Interviewer: The target is the alkaline shock protein from Thermotogota, with this sequence: MKIMLEHGELEITVEALKKIVYLATVESYGTVGIGESRSFFERIFGGDKGIKIEELEDSSLNVDVYIEVEYGVNIKEVARNIADNVAHKLKTLAGCENLNITVHVVGIK

The starting design is a 72-residue minibinder: NEEFAGQEPNARIFLPNETIEVEIRKIPGGYEIVYFIDKKTGERITLRRRARSIFAAIRKVLAFAREESRAQ

A model of the two together, with the target as the first chain:
């Protein structure tokens, strides 16, 4: 992903974008749980492998996040909060404007 | 010992007079940001900075890139 500078450009790698998405997801779902970043880390299905980022030819980003939720969690609200925070972080930190964020709930623990 | 396998720069900065590869590394207490600066003069410079979170690290990289760009 490229960010234009006054006299050049900054390119952010897909691996760096995955780290942004990962942390934004943990912030969103982790703040629902009590204060444990380690247990929040386990909420993403397969760890960082549960994040897929695809750069399209038109400079759009497709972001897929795969999570497991606990029984009794409002799934729609959790997924919406994650998608909103991921979009916010990608826009504010990395300047991404064409975003398609999909959160997949793959299981209930 | 395969330090070369699977390592990629987390960012690259392309400027008129230099190219900079950026690695963000997890360390005890936070993150280390390493800038590998390759100037058109042939000079190579390594700078190291720290951040408490990955978000702070990326903000510092963006700020660094903008400051270097203005200095061109």
């Amino acid at each position: 992903m490229k960010i234009m500078l006054e006299h050049g450009e900054l390119e952010i790698t897909v691996e760096a974008l995955k780290k942004i998405v990962y942390l934004a997801t943990v912030e969103s779902y982790g703040t629902v749980g009590i204060g444990e970043s380690r247990s929040f880390f386990e909420r993403i299905f397969g760890g960082d492998k549960g994040i897929k980022i695809e750069e399209l030819e038109d400079s759009s980003l497709n972001v897929d996040v795969y999570i497991e939720v606990e029984y009794g969690v409002n799934i729609k609200e959790v997924a919406r909060n994650i998608a909103d925070n991921v979009a916010h972080k990608l826009k504010t930190l990395a300047g991404c404007e064409n975003l398609n964020i999909t959160v997949h709930v793959v299981g209930i623990k | 010992n395969e330090e070369f396998a699977g390592q990629e720069p987390n960012a690259r900065i392309f400027l008129p007079n230099e190219t900079i590869e950026v690695e963000i590394r997890k360390i005890p207490g936070g993150y280390e940001i390493v800038y590998f600066i390759d100037k058109k003069t042939g000079e190579r410079i390594t700078l190291r900075r720290r951040a408490r979170s990955i978000f702070a690290a990326i903000r510092k990289v963006l700020a660094f890139a903008r400051e270097e760009s203005r200095a061109q």

Designer: Every structure and outcome here is a computational prediction, and none comes from a laboratory measurement.

Interviewer: What happens with L15->S, in the binder's first strand?

Designer: The mutant is expected to be a far weaker binder than the start. L15 lightly brushes target L5, H7 and G8, and serine no longer reaches L5. Binder I13 gains contact with target L10, but binder L62, A65 and Q72 lose theirs with target I3, L5 and H7, respectively. The leucine probably supports the hydrophobic packing that positions the binder's helix, so it stays.

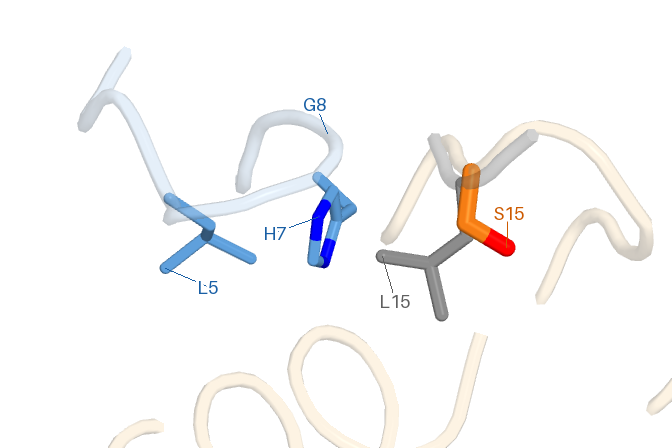
L15->S beside target L5, H7 and G8, with the old side chain gray, the new one orange and target residues blue. Throughout, dashed lines are the polar contacts of just the one model drawn; only those that persist from model to model count as bonds in the text.

Interviewer: And E8->K, in the loop before that strand?

Designer: It is superior by the score and becomes the best design so far. E8 grazes target E15, whereas lysine has no lasting partner. Removing repulsion between two negative charges is a plausible reason. Elsewhere, binder F55 trades target I20 and L23 for T92, binder L62 reaches target L10, and binder P9 loses its backbone hydrogen bond to target T13.

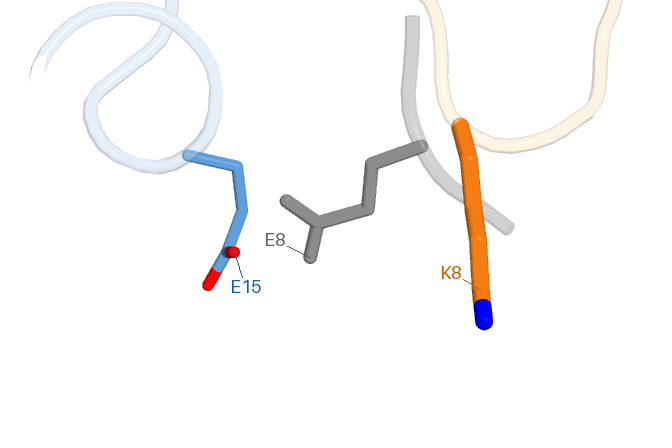
E8->K, shown with target E15.

Interviewer: With K8 carried forward, what does P9->N do?

Designer: The score is essentially unchanged, and proline stays. Either residue makes only glancing contact with target T13, which suggests that this loop side chain contributes little to the interface.

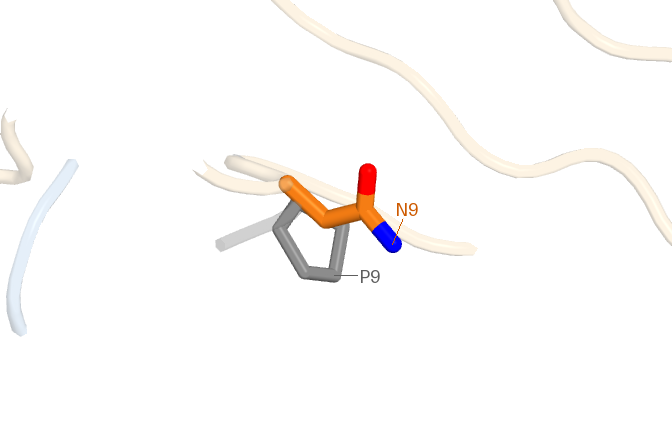
P9->N, with no target residue near enough to draw.

Interviewer: How about A11->L + R66->L, in the first strand and the helix?

Designer: That pair is inferior by the score. Binder L11 sits more firmly against target L10 and I12 than alanine does, and L66 likewise improves on arginine's contact with target L5. The binder's P9 and N10 also gain contacts. However, binder L62 leaves target I3 and L10, and F55 leaves target T92. The new hydrophobic contacts may displace existing ones, though neither replacement can be blamed alone.

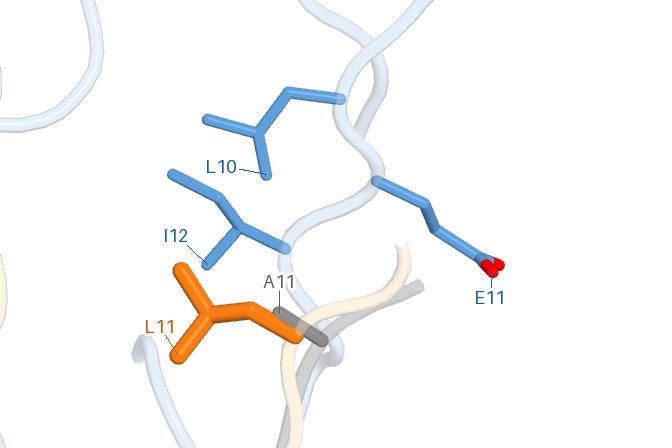
A11->L among target L10, E11 and I12.

Interviewer: What about P16->L, just after the first strand?

Designer: This is expected to be a weaker binder. Proline rests against target H7, while leucine hardly reaches it. The rigid proline ring may both shape the loop and offer the histidine a compact surface.

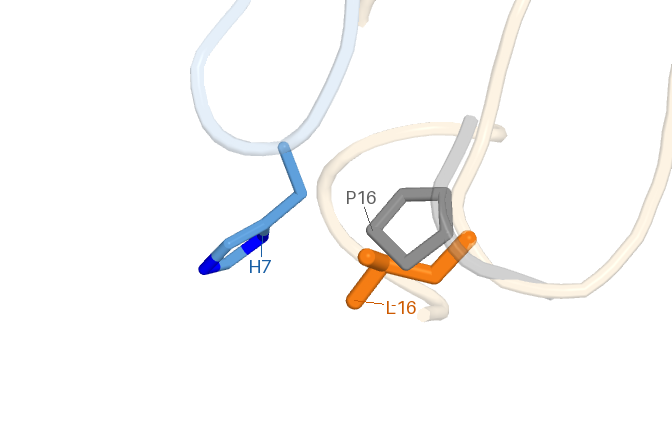
P16->L next to target H7.

Interviewer: How does N10->I, in the first strand, compare?

Designer: It scores level with the best design so far and is not kept. The hydrogen bonds to target T13 survive because they use the binder's backbone. Isoleucine adds contact with target A16, but changes elsewhere are mixed: binder F55 regains target I20 and L23 while losing T92, and binder L62 loses target I3.

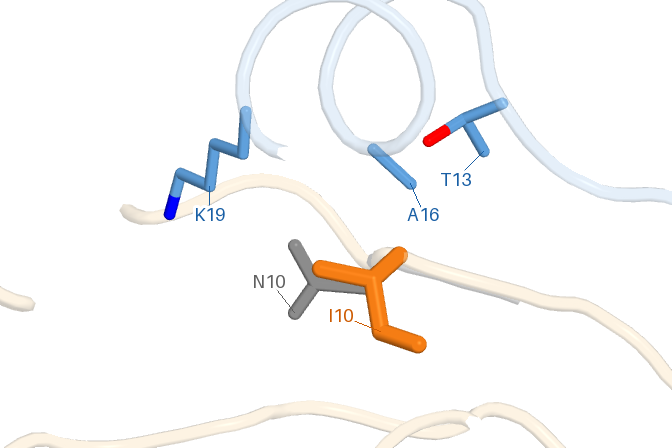
N10->I with target T13, A16 and K19.

Interviewer: And F55->Q, on the helix?

Designer: By the score, it is inferior. Phenylalanine lies against target K89 and T92, and glutamine retains only K89. Binder P9 recovers its hydrogen bond to target T13 and binder L62 reaches target L93, but these gains apparently fall short. A flexible polar amide probably covers this largely hydrophobic patch less well than an aromatic ring.

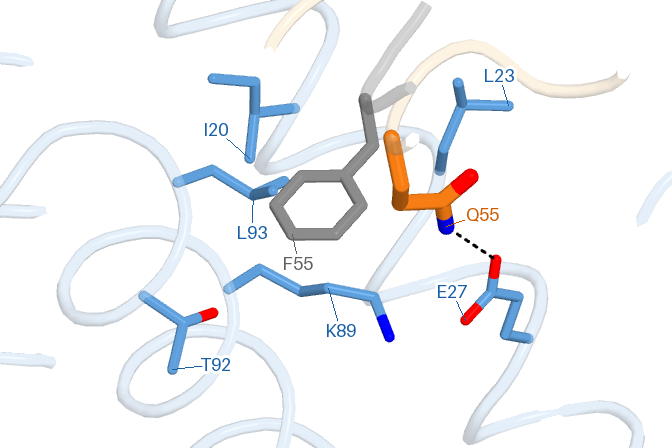
F55->Q amid target I20, L23, E27, K89, T92 and L93.

Interviewer: What comes of F14->T + F55->V?

Designer: The mutant is expected to be a weaker binder than the best design so far. In the strand, threonine keeps the backbone hydrogen bond to target E9 but loses the ring's contact with it. On the helix, valine meets target K89 and L93 instead of K89 and T92. Both side chains shrink, so lost surface is a possible cause, but their shares cannot be separated.

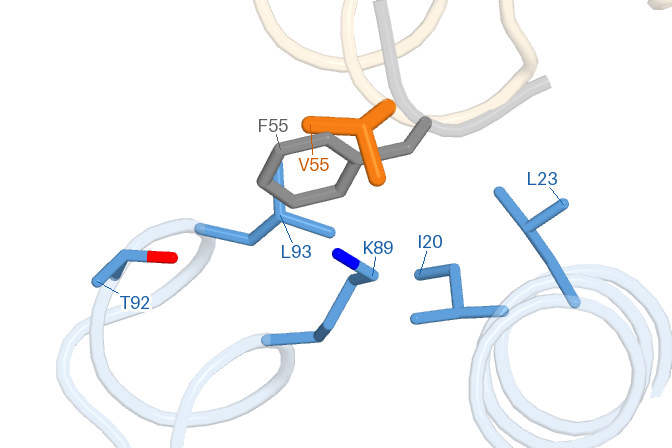
F55->V with target I20, L23, K89, T92 and L93.

Interviewer: What about R70->Y, near the end of the helix?

Designer: It comes out inferior by the score. Arginine skims target E6, and tyrosine skims H7. Binder F55 and R59 gain hydrophobic contacts, while F55 loses target T92 and L62 loses target L10. A positive charge near target E6 may be useful, but the contacts give no clear explanation.

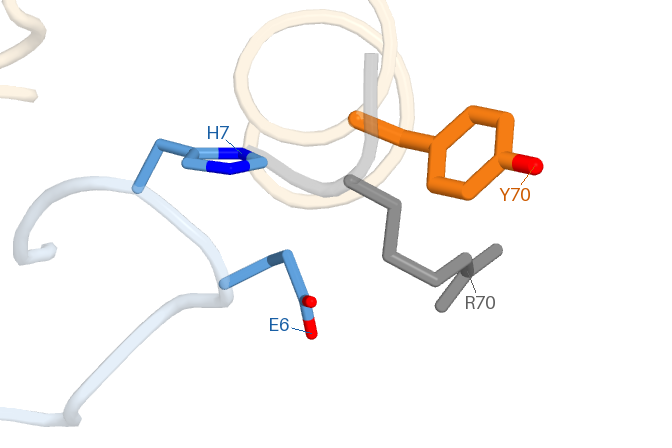
R70->Y near target E6 and H7.

Interviewer: And R12->Y + L62->I?

Designer: Predicted binding is about the same, so neither is adopted. Tyrosine preserves the strand's backbone hydrogen bond to target E11 and leans on target T13. On the helix, isoleucine keeps leucine's contacts with target I3 and L10 and adds I12 and L93. Touching more of the target does not necessarily improve a design.

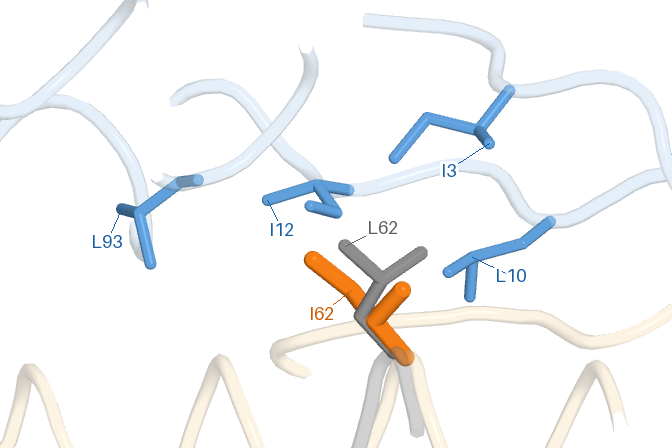
L62->I facing target I3, L10, I12 and L93.

Interviewer: What does S53->Q do, just before the helix?

Designer: It is far inferior by the score. Serine makes only marginal contact with target L23, yet with glutamine the binder cannot be reliably placed on the target. Serine often caps the beginning of a helix, so losing that role or crowding the interface could be responsible, but there are no dependable new contacts to check.

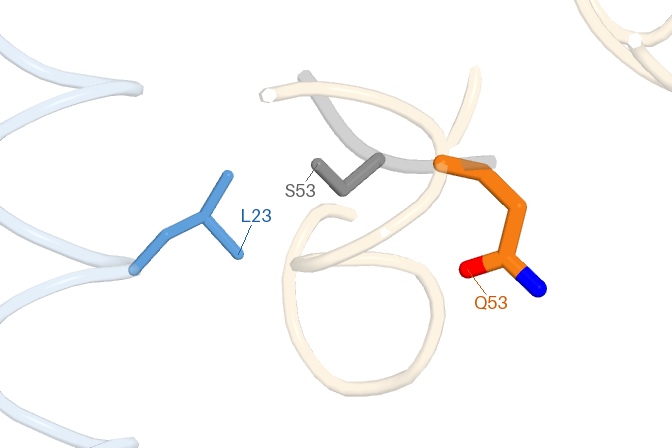
S53->Q alongside target L23.

Interviewer: How does I13->K + I58->Y fare?

Designer: It is expected to be a much weaker binder, and no trustworthy bound arrangement emerges. Beforehand, the helix's I58 nestles against target I12, I20 and L93, while the strand's I13 lightly meets target L5, E9 and L10. A charge in hydrophobic surroundings or a bulky ring in a tight space could each disrupt the fit.

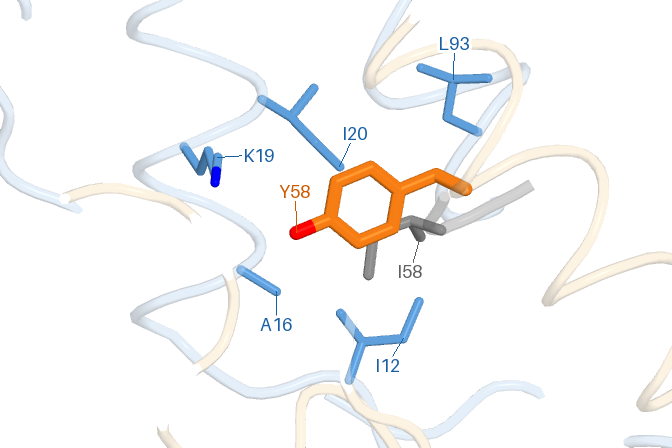
I58->Y among target I12, A16, K19, I20 and L93.

Interviewer: And F14->N + R59->Y?

Designer: The score rates this pair far inferior. Asparagine holds the backbone hydrogen bond to target E9 but gives up the ring's packing. On the helix, arginine grazes target T92 and L93, and tyrosine grazes only L93. Binder F55 also exchanges target T92 for L23. These modest shifts don't explain so large a drop.

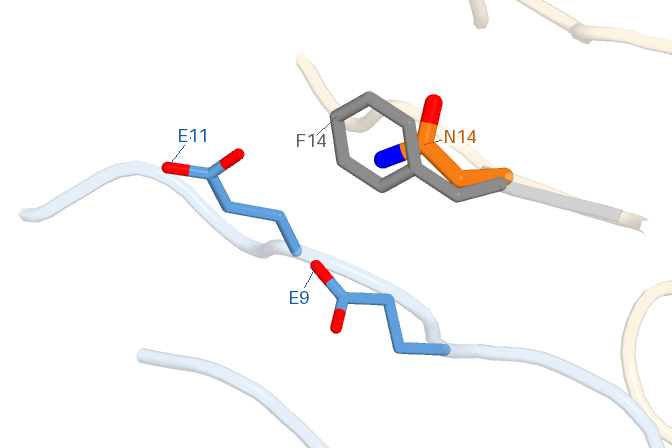
F14->N beside target E9 and E11.

Interviewer: What about E23->F + L62->V?

Designer: This mutant is expected to be a stronger binder, and both replacements join K8 in the best design so far. Position 23, on the binder's second strand, has no persistent target contact before or after. Valine keeps target L10 and lets go of I3, while binder F55 gains target I20 and binder I58 gains target A16. The smaller side chain might let the helix settle differently, or F23 might help the binder's own fold. The credit belongs to the pair.

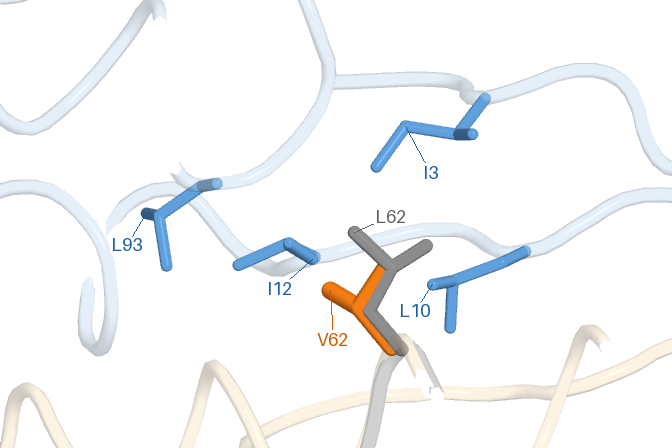
L62->V with target I3, L10, I12 and L93.

Interviewer: From there, what happens with F55->Y + R66->Q?

Designer: The score hardly moves, and the pair is left out. Tyrosine retains phenylalanine's contacts with target I20, K89 and L93, though it and binder R59 both lose target T92. Of arginine's faint contacts with target I3, L5, L93 and A94, glutamine keeps only L5. The result is consistent with position 55 favoring an aromatic ring.

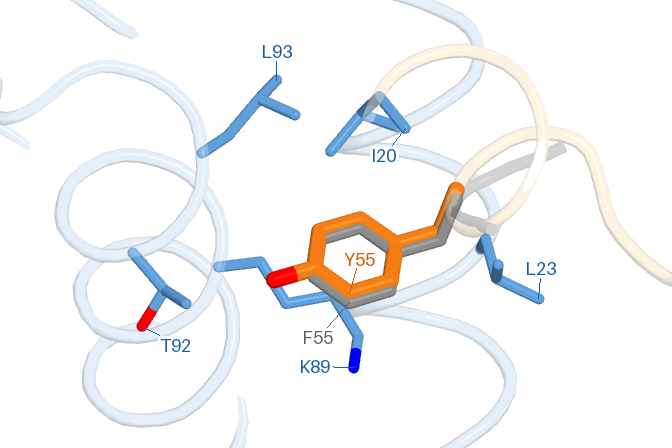
F55->Y facing target I20, L23, K89, T92 and L93.

Interviewer: And A11->N + L15->Q, both in the first strand?

Designer: That is expected to be a far weaker binder, and its placement on the target becomes uncertain. A11 lightly touches the target strand from L10 to T13, and L15 borders target L5, H7 and G8. Polar amides probably suit these surroundings poorly. That agrees with the serine result at position 15, although the effect of N11 alone is unknown.

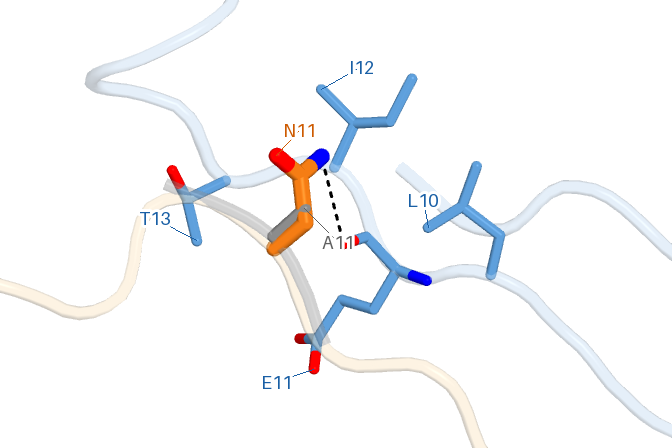
A11->N along target L10, E11, I12 and T13.

Interviewer: What does I54->F do, at the start of the helix?

Designer: It proves superior by the score and is carried forward. Isoleucine contacts target K19 and I20, and phenylalanine extends that reach to A16 and L23. The broad ring probably covers this face of the target helix more fully. Binder K8 now meets target E15 and binder F55 regains target L23, while binder I58 gives up target A16, and binder F55 and R59 lose target T92.

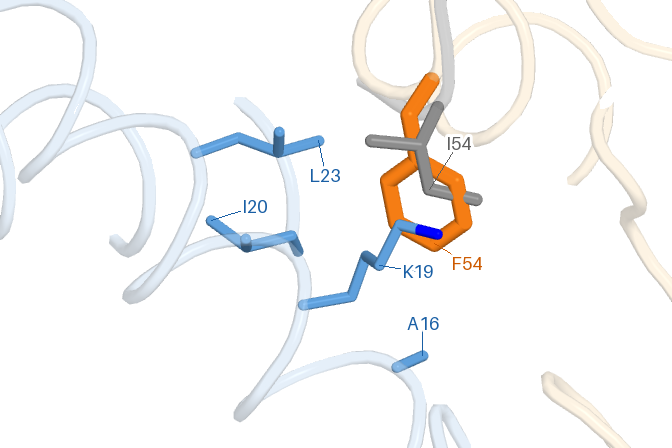
I54->F against target A16, K19, I20 and L23.

Interviewer: How about F14->K?

Designer: It is on a par with the best design so far, so phenylalanine remains. Lysine keeps the backbone hydrogen bond to target E9 and loses the ring's packing. Its positive charge may compensate near target E9 and E11, although no salt bridge appears. Alternatively, the ring may matter little, so the earlier paired losses cannot simply be pinned on position 14.

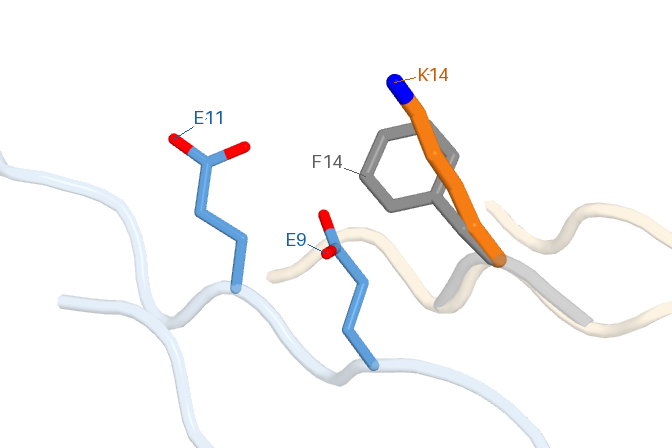
F14->K near target E9 and E11.

Interviewer: Which design is best overall?

Designer: It carries E8->K + E23->F + I54->F + L62->V. It is expected to be a far stronger binder than the start, and its interface is modelled with confidence.

Its sequence is: NEEFAGQKPNARIFLPNETIEVFIRKIPGGYEIVYFIDKKTGERITLRRRARSFFAAIRKVVAFAREESRAQ

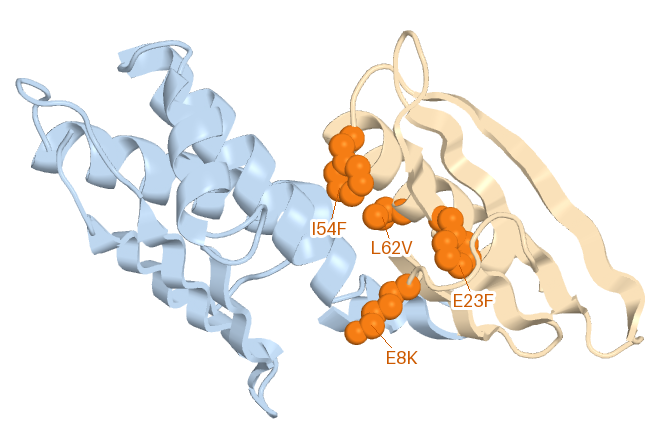
The whole final complex, with the target pale blue, the binder pale orange and side chains that differ from the start as orange spheres.

Interviewer: What does this target want from a binder?

Designer: The predictions favor a paired strand beside a hydrophobic helix face. Binder positions 10, 12 and 14 form backbone hydrogen bonds with target T13, E11 and E9, and their side chains allow some variety. The final R12 also forms a salt bridge with target E11.

On the helix, they favor aromatic rings at 54 and 55, together covering target A16, K19, I20, L23, A24, K89 and L93. Aliphatic side chains suit position 58, against target I20 and L93, and position 62, against target L10. Further along, the binder's small A65 fits against target L5 and L10, and its S69 hydrogen-bonds to the backbone of target E6 and H7. Around these, the predictions favor lysine over glutamate at binder position 8, and keeping L15, P16, S53 and R70.

They argue against a polar residue at binder position 15 and glutamine at 53 or 55. Enlarging A11, putting a charge at 13, or placing tyrosine at 58 or 59 also looks risky, though that evidence comes only from paired replacements.